# A helical minibinder against a terminase-related DNA-binding protein

The target is a terminase gpP N-terminus-related DNA-binding protein from Bacteroidaceae, or possibly one domain of it.

Target sequence: MADLKSEQKKMLARELYMIGNNTFEEIAQKVGAQRQTISRWAKAGKWDALKTGMSITREQSLKNMYQQLDEMNSAILARDPGKRHPDTKEADVMAKLATAIKKLENDVGISDIISVGMRFGEFLRRIDLDKAKEYVKLWDVFLKEQIK

Starting binder: SEIEEVIEEIEKLISEIINSDKDDKIDKLKLVKSVYIREAVYFKGSKDFLKNLKIIAEILEELKKS

In silico complex, binder last:
């Protein structure tokens, strides 16, 4: 880690920031840089906004999709009796929205999956290194399935 | 494509490091895999995607050597 180029260290430092629970001093020690360098990189790369945007984008997308479904349903119900059902185009849009909502609600978020997996791996390393080694191999398989 | 070639290189390097079974590389490899996954999920299609994949491959090469 300490022998890496500045650009390589920056990429690793950003990931340590995104995972959470790391101070700039801790990140600096882990990548072999100074705290002030980590702070400068975080400011220049807008890491706080990036981290926040990943969380807010998911929640805002869910809110927007639910609002779209509600508006479509309200418009349909405002029609004359006997016509209070979606047409073919509306049914297709509603099905696509429902699929997108289901996918997004079931998605824990790759950022959260990474953070939990790394924390659990650190716990295992403290308890039993052999089990931690087996965990890493299985975790790699699981994560590859999440990228697809 | 060039992106697919770099992805194949990254996955080959990850496999080689795992197969070496070096204890001191476990946490470092986890971090690099975390970077790779975040890049693939959130930044696929960005103009810097290929450049960033190449940086990931370089980090893995250094980890393999150490």
């Amino acid at each position: 880690m300490a022998d890496l180029k500045s650009e390589q260290k920056k990429m690793l430092a950003r990931e340590l920031y995104m995972i959470g629970n790391n101070t700039f001093e801790e990140i600096a020690q882990k990548v072999g840089a100074q705290r002030q360098t980590i702070s400068r990189w975080a400011k220049a790369g807008k890491w706080d906004a990036l981290k926040t945007g990943m969380s807010i984008t998911r929640e805002q997308s869910l809110k927007n999709m639910y609002q779209q479904l509600d508006e479509m349903n309200s418009a349909i119900l405002a029609r004359d009796p006997g016509k209070r059902h979606p047409d073919t185009k509306e049914a297709d849009v509603m099905a696509k929205l429902a699929t997108a909502i289901k996918k997004l609600e079931n998605d824990v978020g790759i950022s959260d999956i990474i953070s939990v997996g790394m924390r659990f791996g650190e716990f295992l390393r403290r308890i039993d290194l052999d089990k931690a080694k087996e965990y890493v191999k299985l975790w790699d398989v699981f994560l590859k399935e999440q990228i697809k | 494509s060039e992106i697919e070639e770099v992805i194949e290189e990254i996955e080959k390097l990850i496999s080689e490091i795992i197969n070496s079974d070096k204890d001191d590389k476990i946490d470092k490899l986890k971090l690099v895999k975390s970077v790779y996954i975040r890049e693939a999920v959130y930044f696929k299609g960005s103009k810097d995607f290929l450049k960033n994949l190449k940086i990931i491959a370089e980090i893995l090469e250094e980890l393999k050597k150490s």

The binder has three helices. Helix 2 runs along the target, setting L31, V35, I37, V41 and F43 against largely nonpolar side chains, while D27, K33 and R38 form salt bridges with target R125, D140 and E15. Helix 3 covers target E7, Q8, M11 and L12. Helix 1 and the following loop reach target K137 and K133.

All structures and binding effects here come from computation, not laboratory measurement. Each variant is compared with the baseline, the best design so far, and its replacements are kept only if it becomes the new baseline.

## The end of helix 2 and the face of helix 3

Q: Put plainly, does Y42V help or harm binding?

A: Neither, really, as predicted. Valine rests against target M54 as tyrosine does, so the aromatic ring seems dispensable.

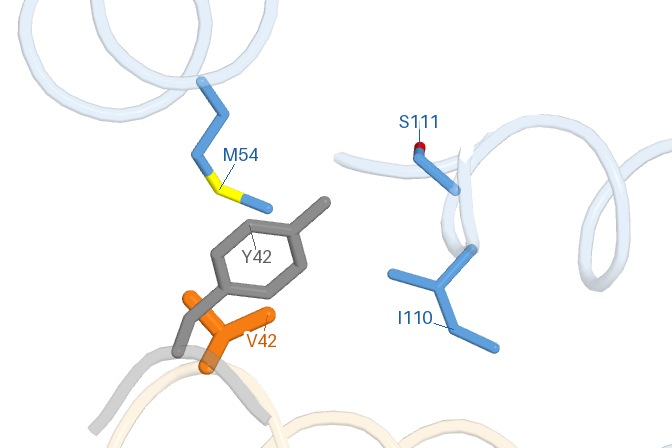
Y42V near target M54, I110 and S111, with the old side chain gray, the new one orange and target residues blue. Here and below, any dashes link polar atoms that lie close in one sampled model; the text counts only contacts that most of the models share.

Q: Could N52M boost affinity for the target?

A: No, predicted binding drops sharply. In helix 3, N52 lies against target M11; with methionine, no reliable complex emerges. A longer, nonpolar side chain may not fit here.

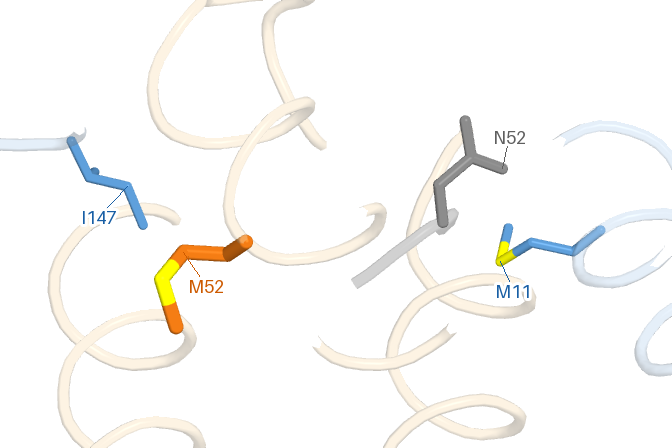
N52M overlaid on the baseline pose, near target M11 and I147.

Q: Is E58H harmful or helpful?

A: Neither, by the prediction. Glutamate hydrogen-bonds to target Q8, whereas histidine only grazes it, suggesting that this bond contributes little.

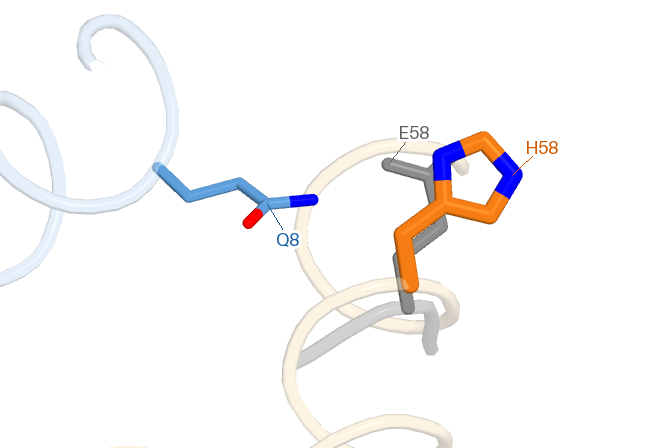
E58H beside target Q8.

Q: Is V41L+N52F expected to improve, impair or maintain binding?

A: It likely impairs it severely. Binder V41 meets target I110 and N52 meets target M11, but the bulkier pair has no dependable placement. Crowding at 52 would echo N52M, though leucine may share the blame.

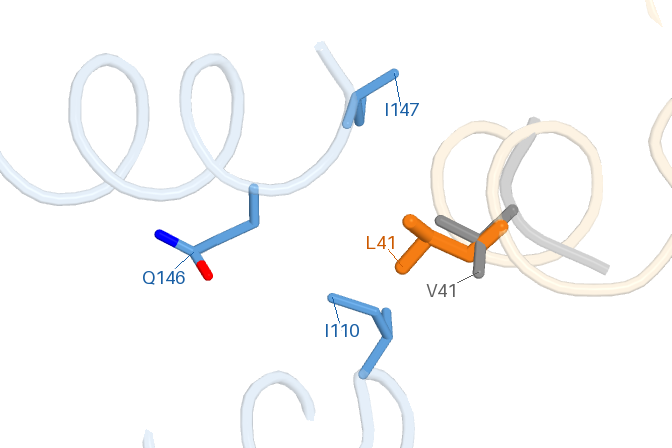
V41L overlaid on the baseline pose, near target I110, Q146 and I147.

## Helix 2 and its flanks

Q: Is binding diminished in the I14L+K30R variant?

A: Yes, predicted binding is greatly diminished, and the pose becomes uncertain. Binder I14 has no consistent target contact, while K30 lies on target M118 and V136. Arginine's broad charged tip may suit that greasy patch poorly, or leucine may disturb helix 1.

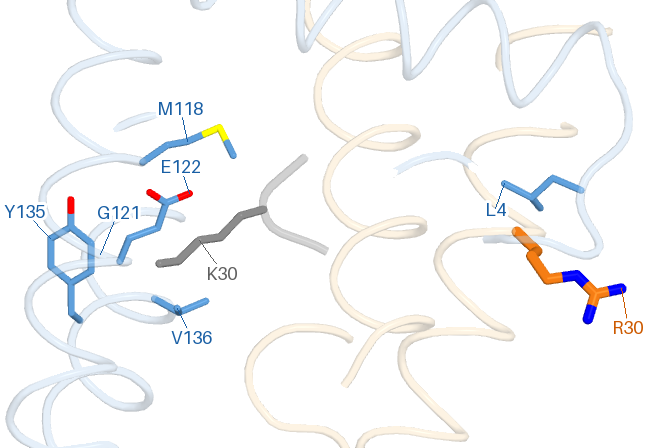
K30R overlaid on the baseline pose, near target M118, G121, Y135 and V136.

Q: Does K33M+F43S compromise binding relative to the baseline?

A: Yes, heavily in the prediction, with no convincing complex. The pair removes the charge that pairs with target D140 and the ring that covers target L50 and M54. Either loss could matter.

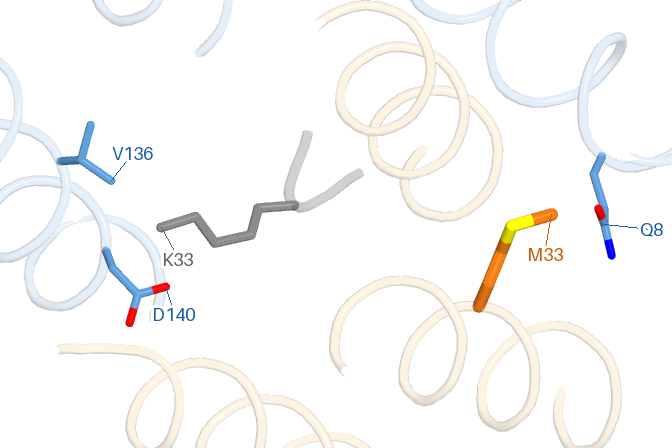
K33M overlaid on the baseline pose, near target V136 and D140.

Q: Does D21N+I55W help or harm?

A: It harms predicted binding badly, leaving the docking unresolved. Asparagine lacks the charge for the loop's salt bridge to target K133. Tryptophan may be too large for isoleucine's place against target E7, Q8 and M11.

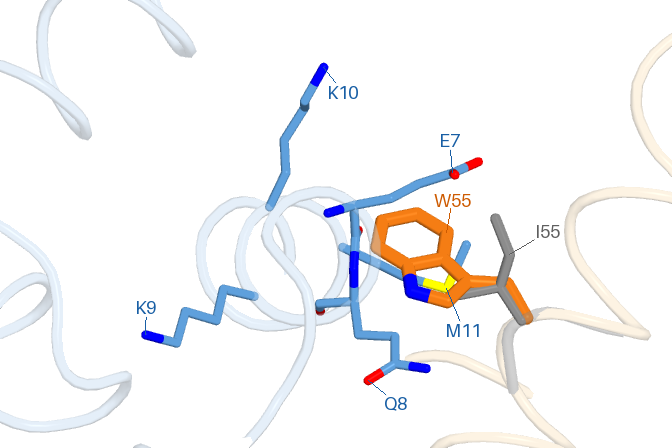
I55W overlaid on the baseline pose, near target E7, Q8 and M11.

Q: Could K33V+R38H strengthen binding?

A: No, it likely weakens it greatly. Valine hardly reaches target D140. Histidine hydrogen-bonds to target E15 and touches M18 and I19, but lacks arginine's salt bridge to E15, hydrogen bond to S111 and contact with M54. Binder S34 also loses its bond to E15, so a polar network seems to unravel.

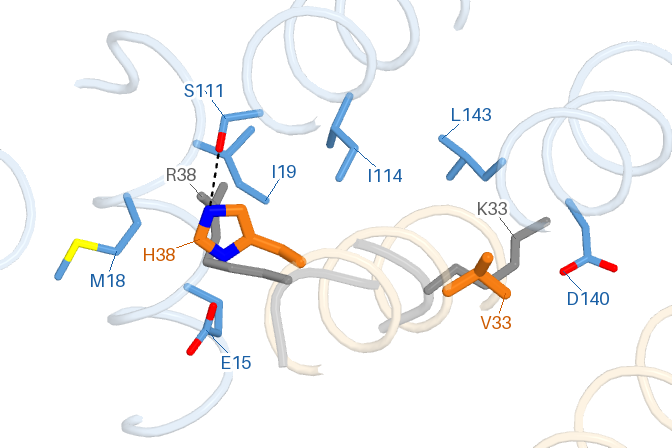
K33V+R38H with target E15, M18, I19, S111 and D140.

Q: Is Y36N+N52F harmful or helpful?

A: Very harmful, the prediction suggests, with no trustworthy pose. Binder Y36 makes no lasting target contact, so suspicion falls again on bulk at 52, beside target M11. An effect of Y36N on the fold remains possible.

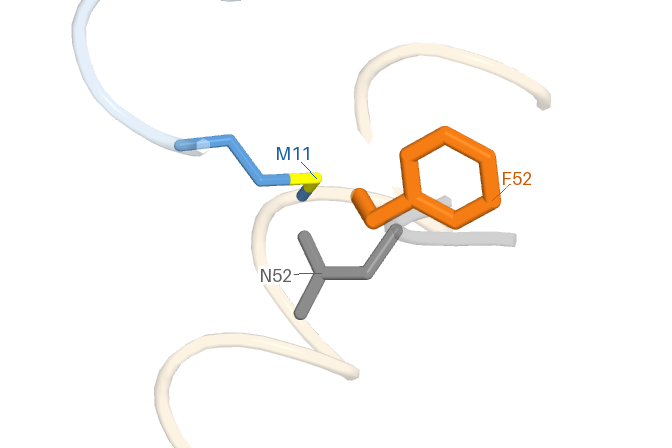
N52F overlaid on the baseline pose, beside target M11.

## The loop and the contacts near the target's N-terminus

Q: Should D21W improve, impair or maintain binding?

A: It likely maintains it. Tryptophan trades the salt bridge with target K133 for packing across R125, L129, A132, K133 and V136, while binder D23 switches its salt bridge from K133 to R125. Gains and losses may cancel.

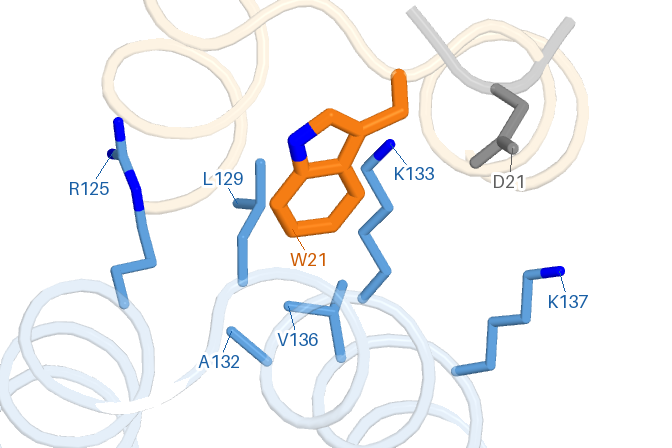
D21W with target R125, L129, A132, K133 and V136.

Q: Does the I56M+I59T variant bind less well?

A: Yes, far less well in the prediction, which finds no settled pose. These helix 3 isoleucines cover target M11, Q8 and L12. Flexible methionine and smaller, polar threonine may together loosen that nonpolar fit.

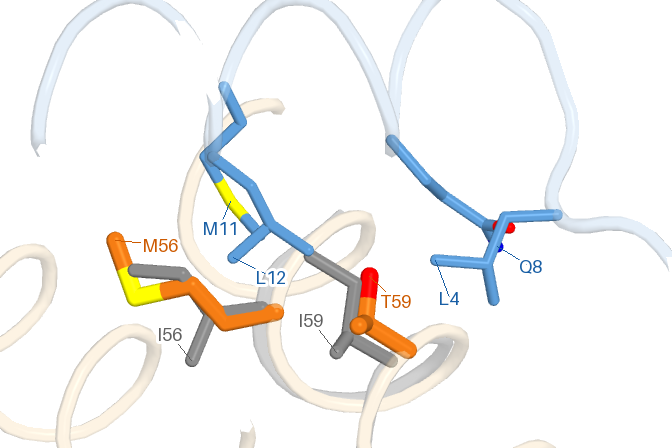
I56M+I59T with target L4, Q8, M11 and L12.

Q: Does K28I compromise binding?

A: No, it is a predicted improvement and becomes the baseline. Like lysine, isoleucine touches target M1, and an uncharged side chain may suit that methionine better. Binder I18, I37 and R38 gain contacts with target D140, I110 and I114, respectively, but the latter two also appear in neutral variants, so they explain little.

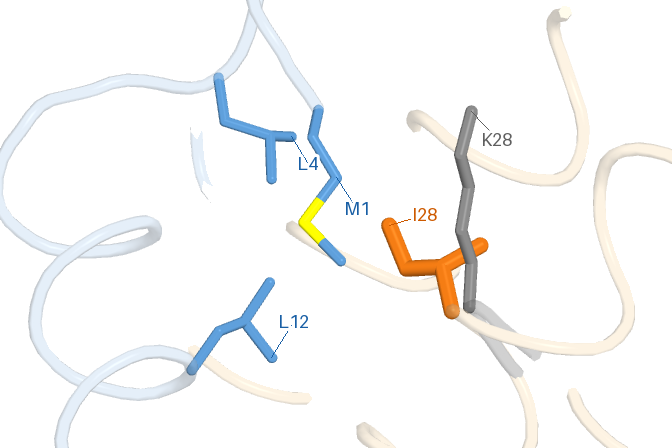
K28I near target M1, L4 and L12.

## Helix 2 against the target's C-terminal helices

Q: Does K30L help or harm binding?

A: Neither, as modelled. Leucine keeps the packing on target M118 and V136, and touches G121 without lysine's hydrogen bond to its backbone. Binder I37 and A40 lose contact with target I110 and I147, perhaps offsetting any benefit.

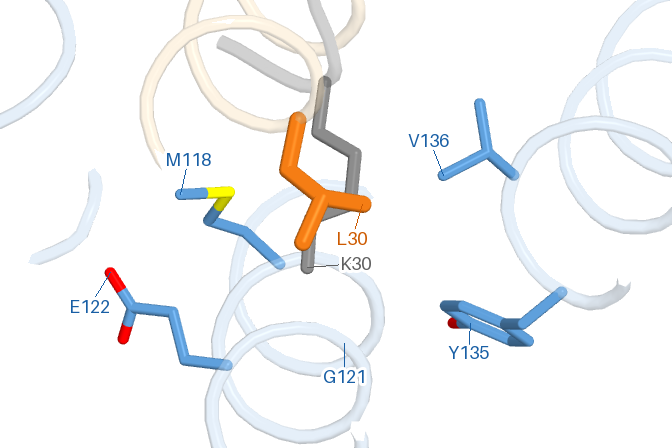
K30L near target M118, G121, Y135 and V136.

Q: Could I18E+R38V raise affinity?

A: No, predicted affinity falls steeply and no clear pose remains. Valine cannot reproduce arginine's bonds to target E15 and S111. Glutamate also puts a negative charge where helix 1 meets target K137 and the acidic D140, so the cause is ambiguous.

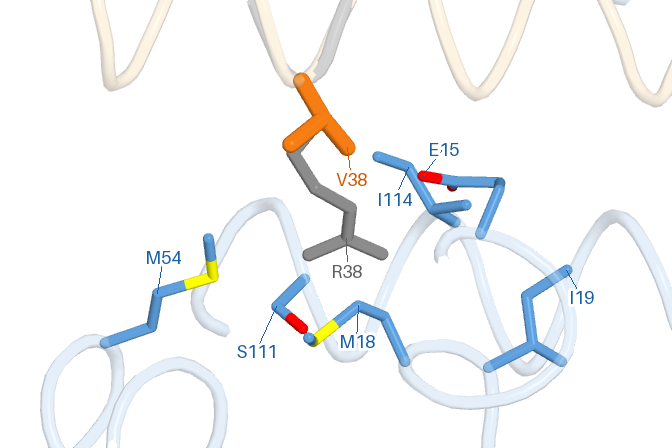
R38V overlaid on the baseline pose, near target E15, M18, M54, S111 and I114.

Q: Is K33L+R38V harmful or helpful?

A: Strongly harmful, by the prediction, with no credible docking. Nonpolar side chains now replace the partners of target D140 and E15. Every variant lacking R38 fares poorly, although none changes it alone.

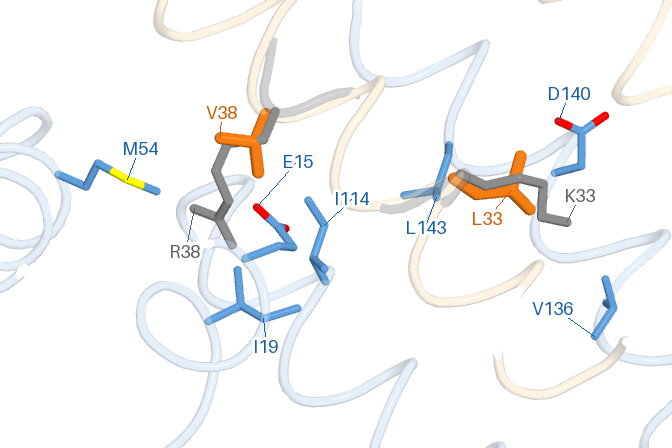
K33L+R38V with target E15, M54, I114 and D140.

Q: Is I26Y likely to improve, impair or maintain binding?

A: It is expected to maintain it. Tyrosine keeps isoleucine's contact with target K133, adds V136 and hydrogen-bonds to the backbone of A132. Binder I18 loses touch with target K137 and D140, which may cancel the gain.

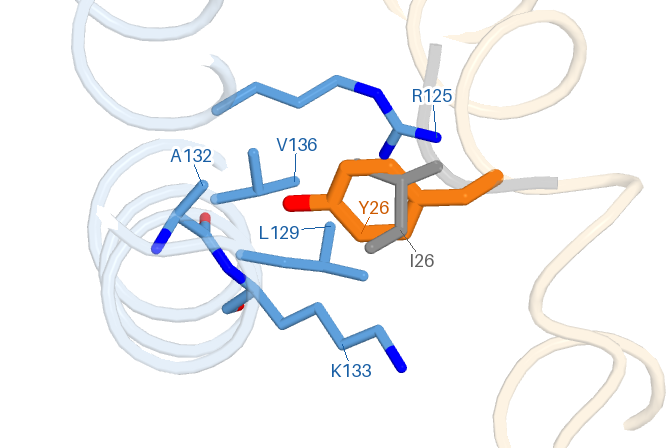
I26Y near target A132, K133 and V136.

Q: Is binding diminished with K33R+F43Y?

A: Yes, predicted binding is diminished. Arginine keeps the salt bridge to target D140 but loses lysine's bond to the V136 backbone. Tyrosine leaves target L50 and M54 and hydrogen-bonds to R14. That lost packing is a plausible cause, though it is not tested alone.

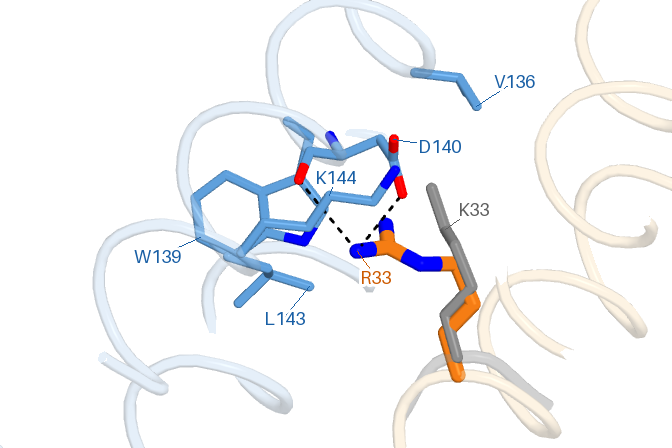
K33R near target V136, W139 and D140.

Q: Does K30M compromise binding relative to the baseline?

A: No, predicted binding improves, and K30M joins K28I in the baseline. Methionine gives up the backbone bond to target G121 but packs against M118, G121, Y135, V136 and W139. Its flexible, uncharged chain seems to reach aromatic rings that branched leucine misses.

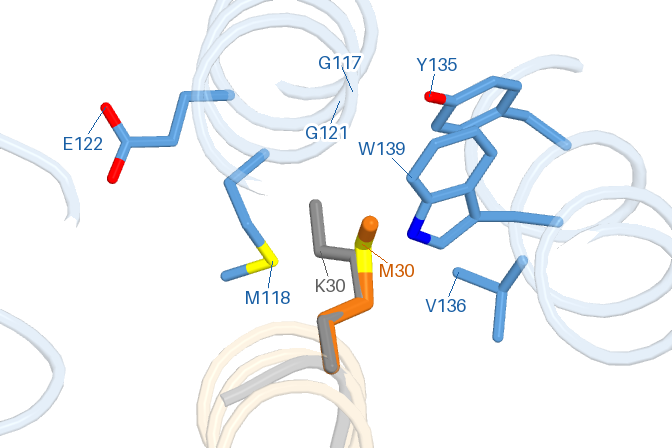
K30M among target M118, G121, Y135, V136 and W139.

Q: Put plainly, does D27L+K33N help or harm?

A: It helps predicted binding, and both replacements are kept. Leucine trades the salt bridge with target R125 for packing along E122 and R125. Asparagine hydrogen-bonds to target D140, so a positive charge at 33 appears unnecessary here. Binder E11 now touches target K144, and D21 shifts its salt bridge from K133 to K137. Neither replacement can be credited alone.

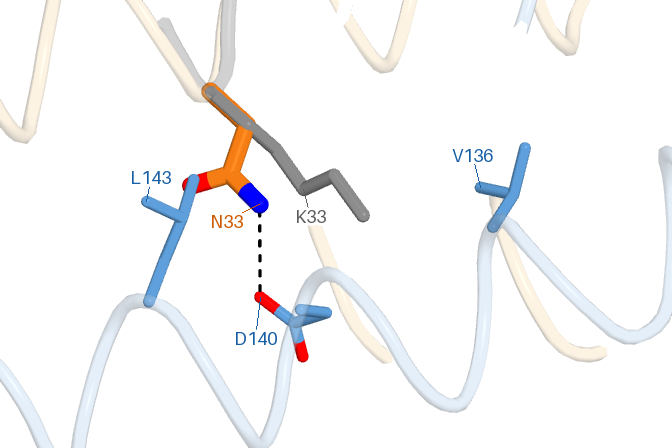
K33N near target V136, D140 and L143.

## The whole interface

The best design carries D27L+K28I+K30M+K33N. Its predicted binding is far better than the starting design's, and its interface is modelled with confidence.

Final binder: SEIEEVIEEIEKLISEIINSDKDDKILILMLVNSVYIREAVYFKGSKDFLKNLKIIAEILEELKKS

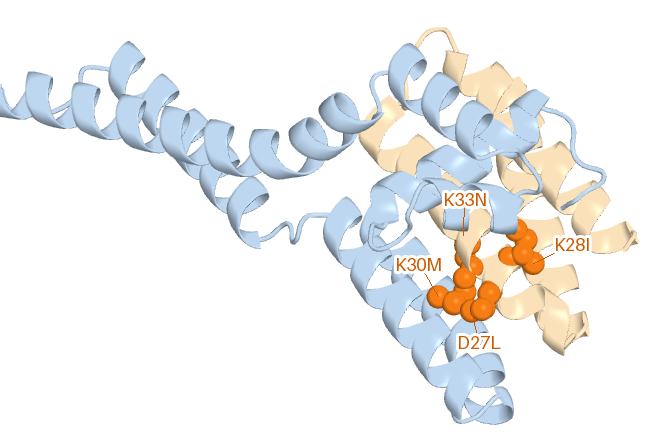
The final complex, with the target pale blue, the binder pale orange and the changed side chains as orange spheres.

The predictions favor an interface carried by helix 2, with nonpolar side chains near its start. The clearest gains come from methionine at 30, reaching target Y135 and W139, and isoleucine at 28, against target M1. Leucine at 27 is favored together with asparagine at 33, which keeps a polar partner for target D140.

They also favor retaining binder R38 for target E15 and S111, F43 for target L50 and M54, and the helix 3 isoleucines at 55, 56 and 59 over target M11 and L12, though this evidence comes from paired replacements. Binder positions 21, 26, 42 and 58 tolerate the single replacements tried, without gain.

The predictions argue most directly against a large nonpolar side chain at 52, and more tentatively against short side chains at 38, tryptophan at 55 and arginine at 30.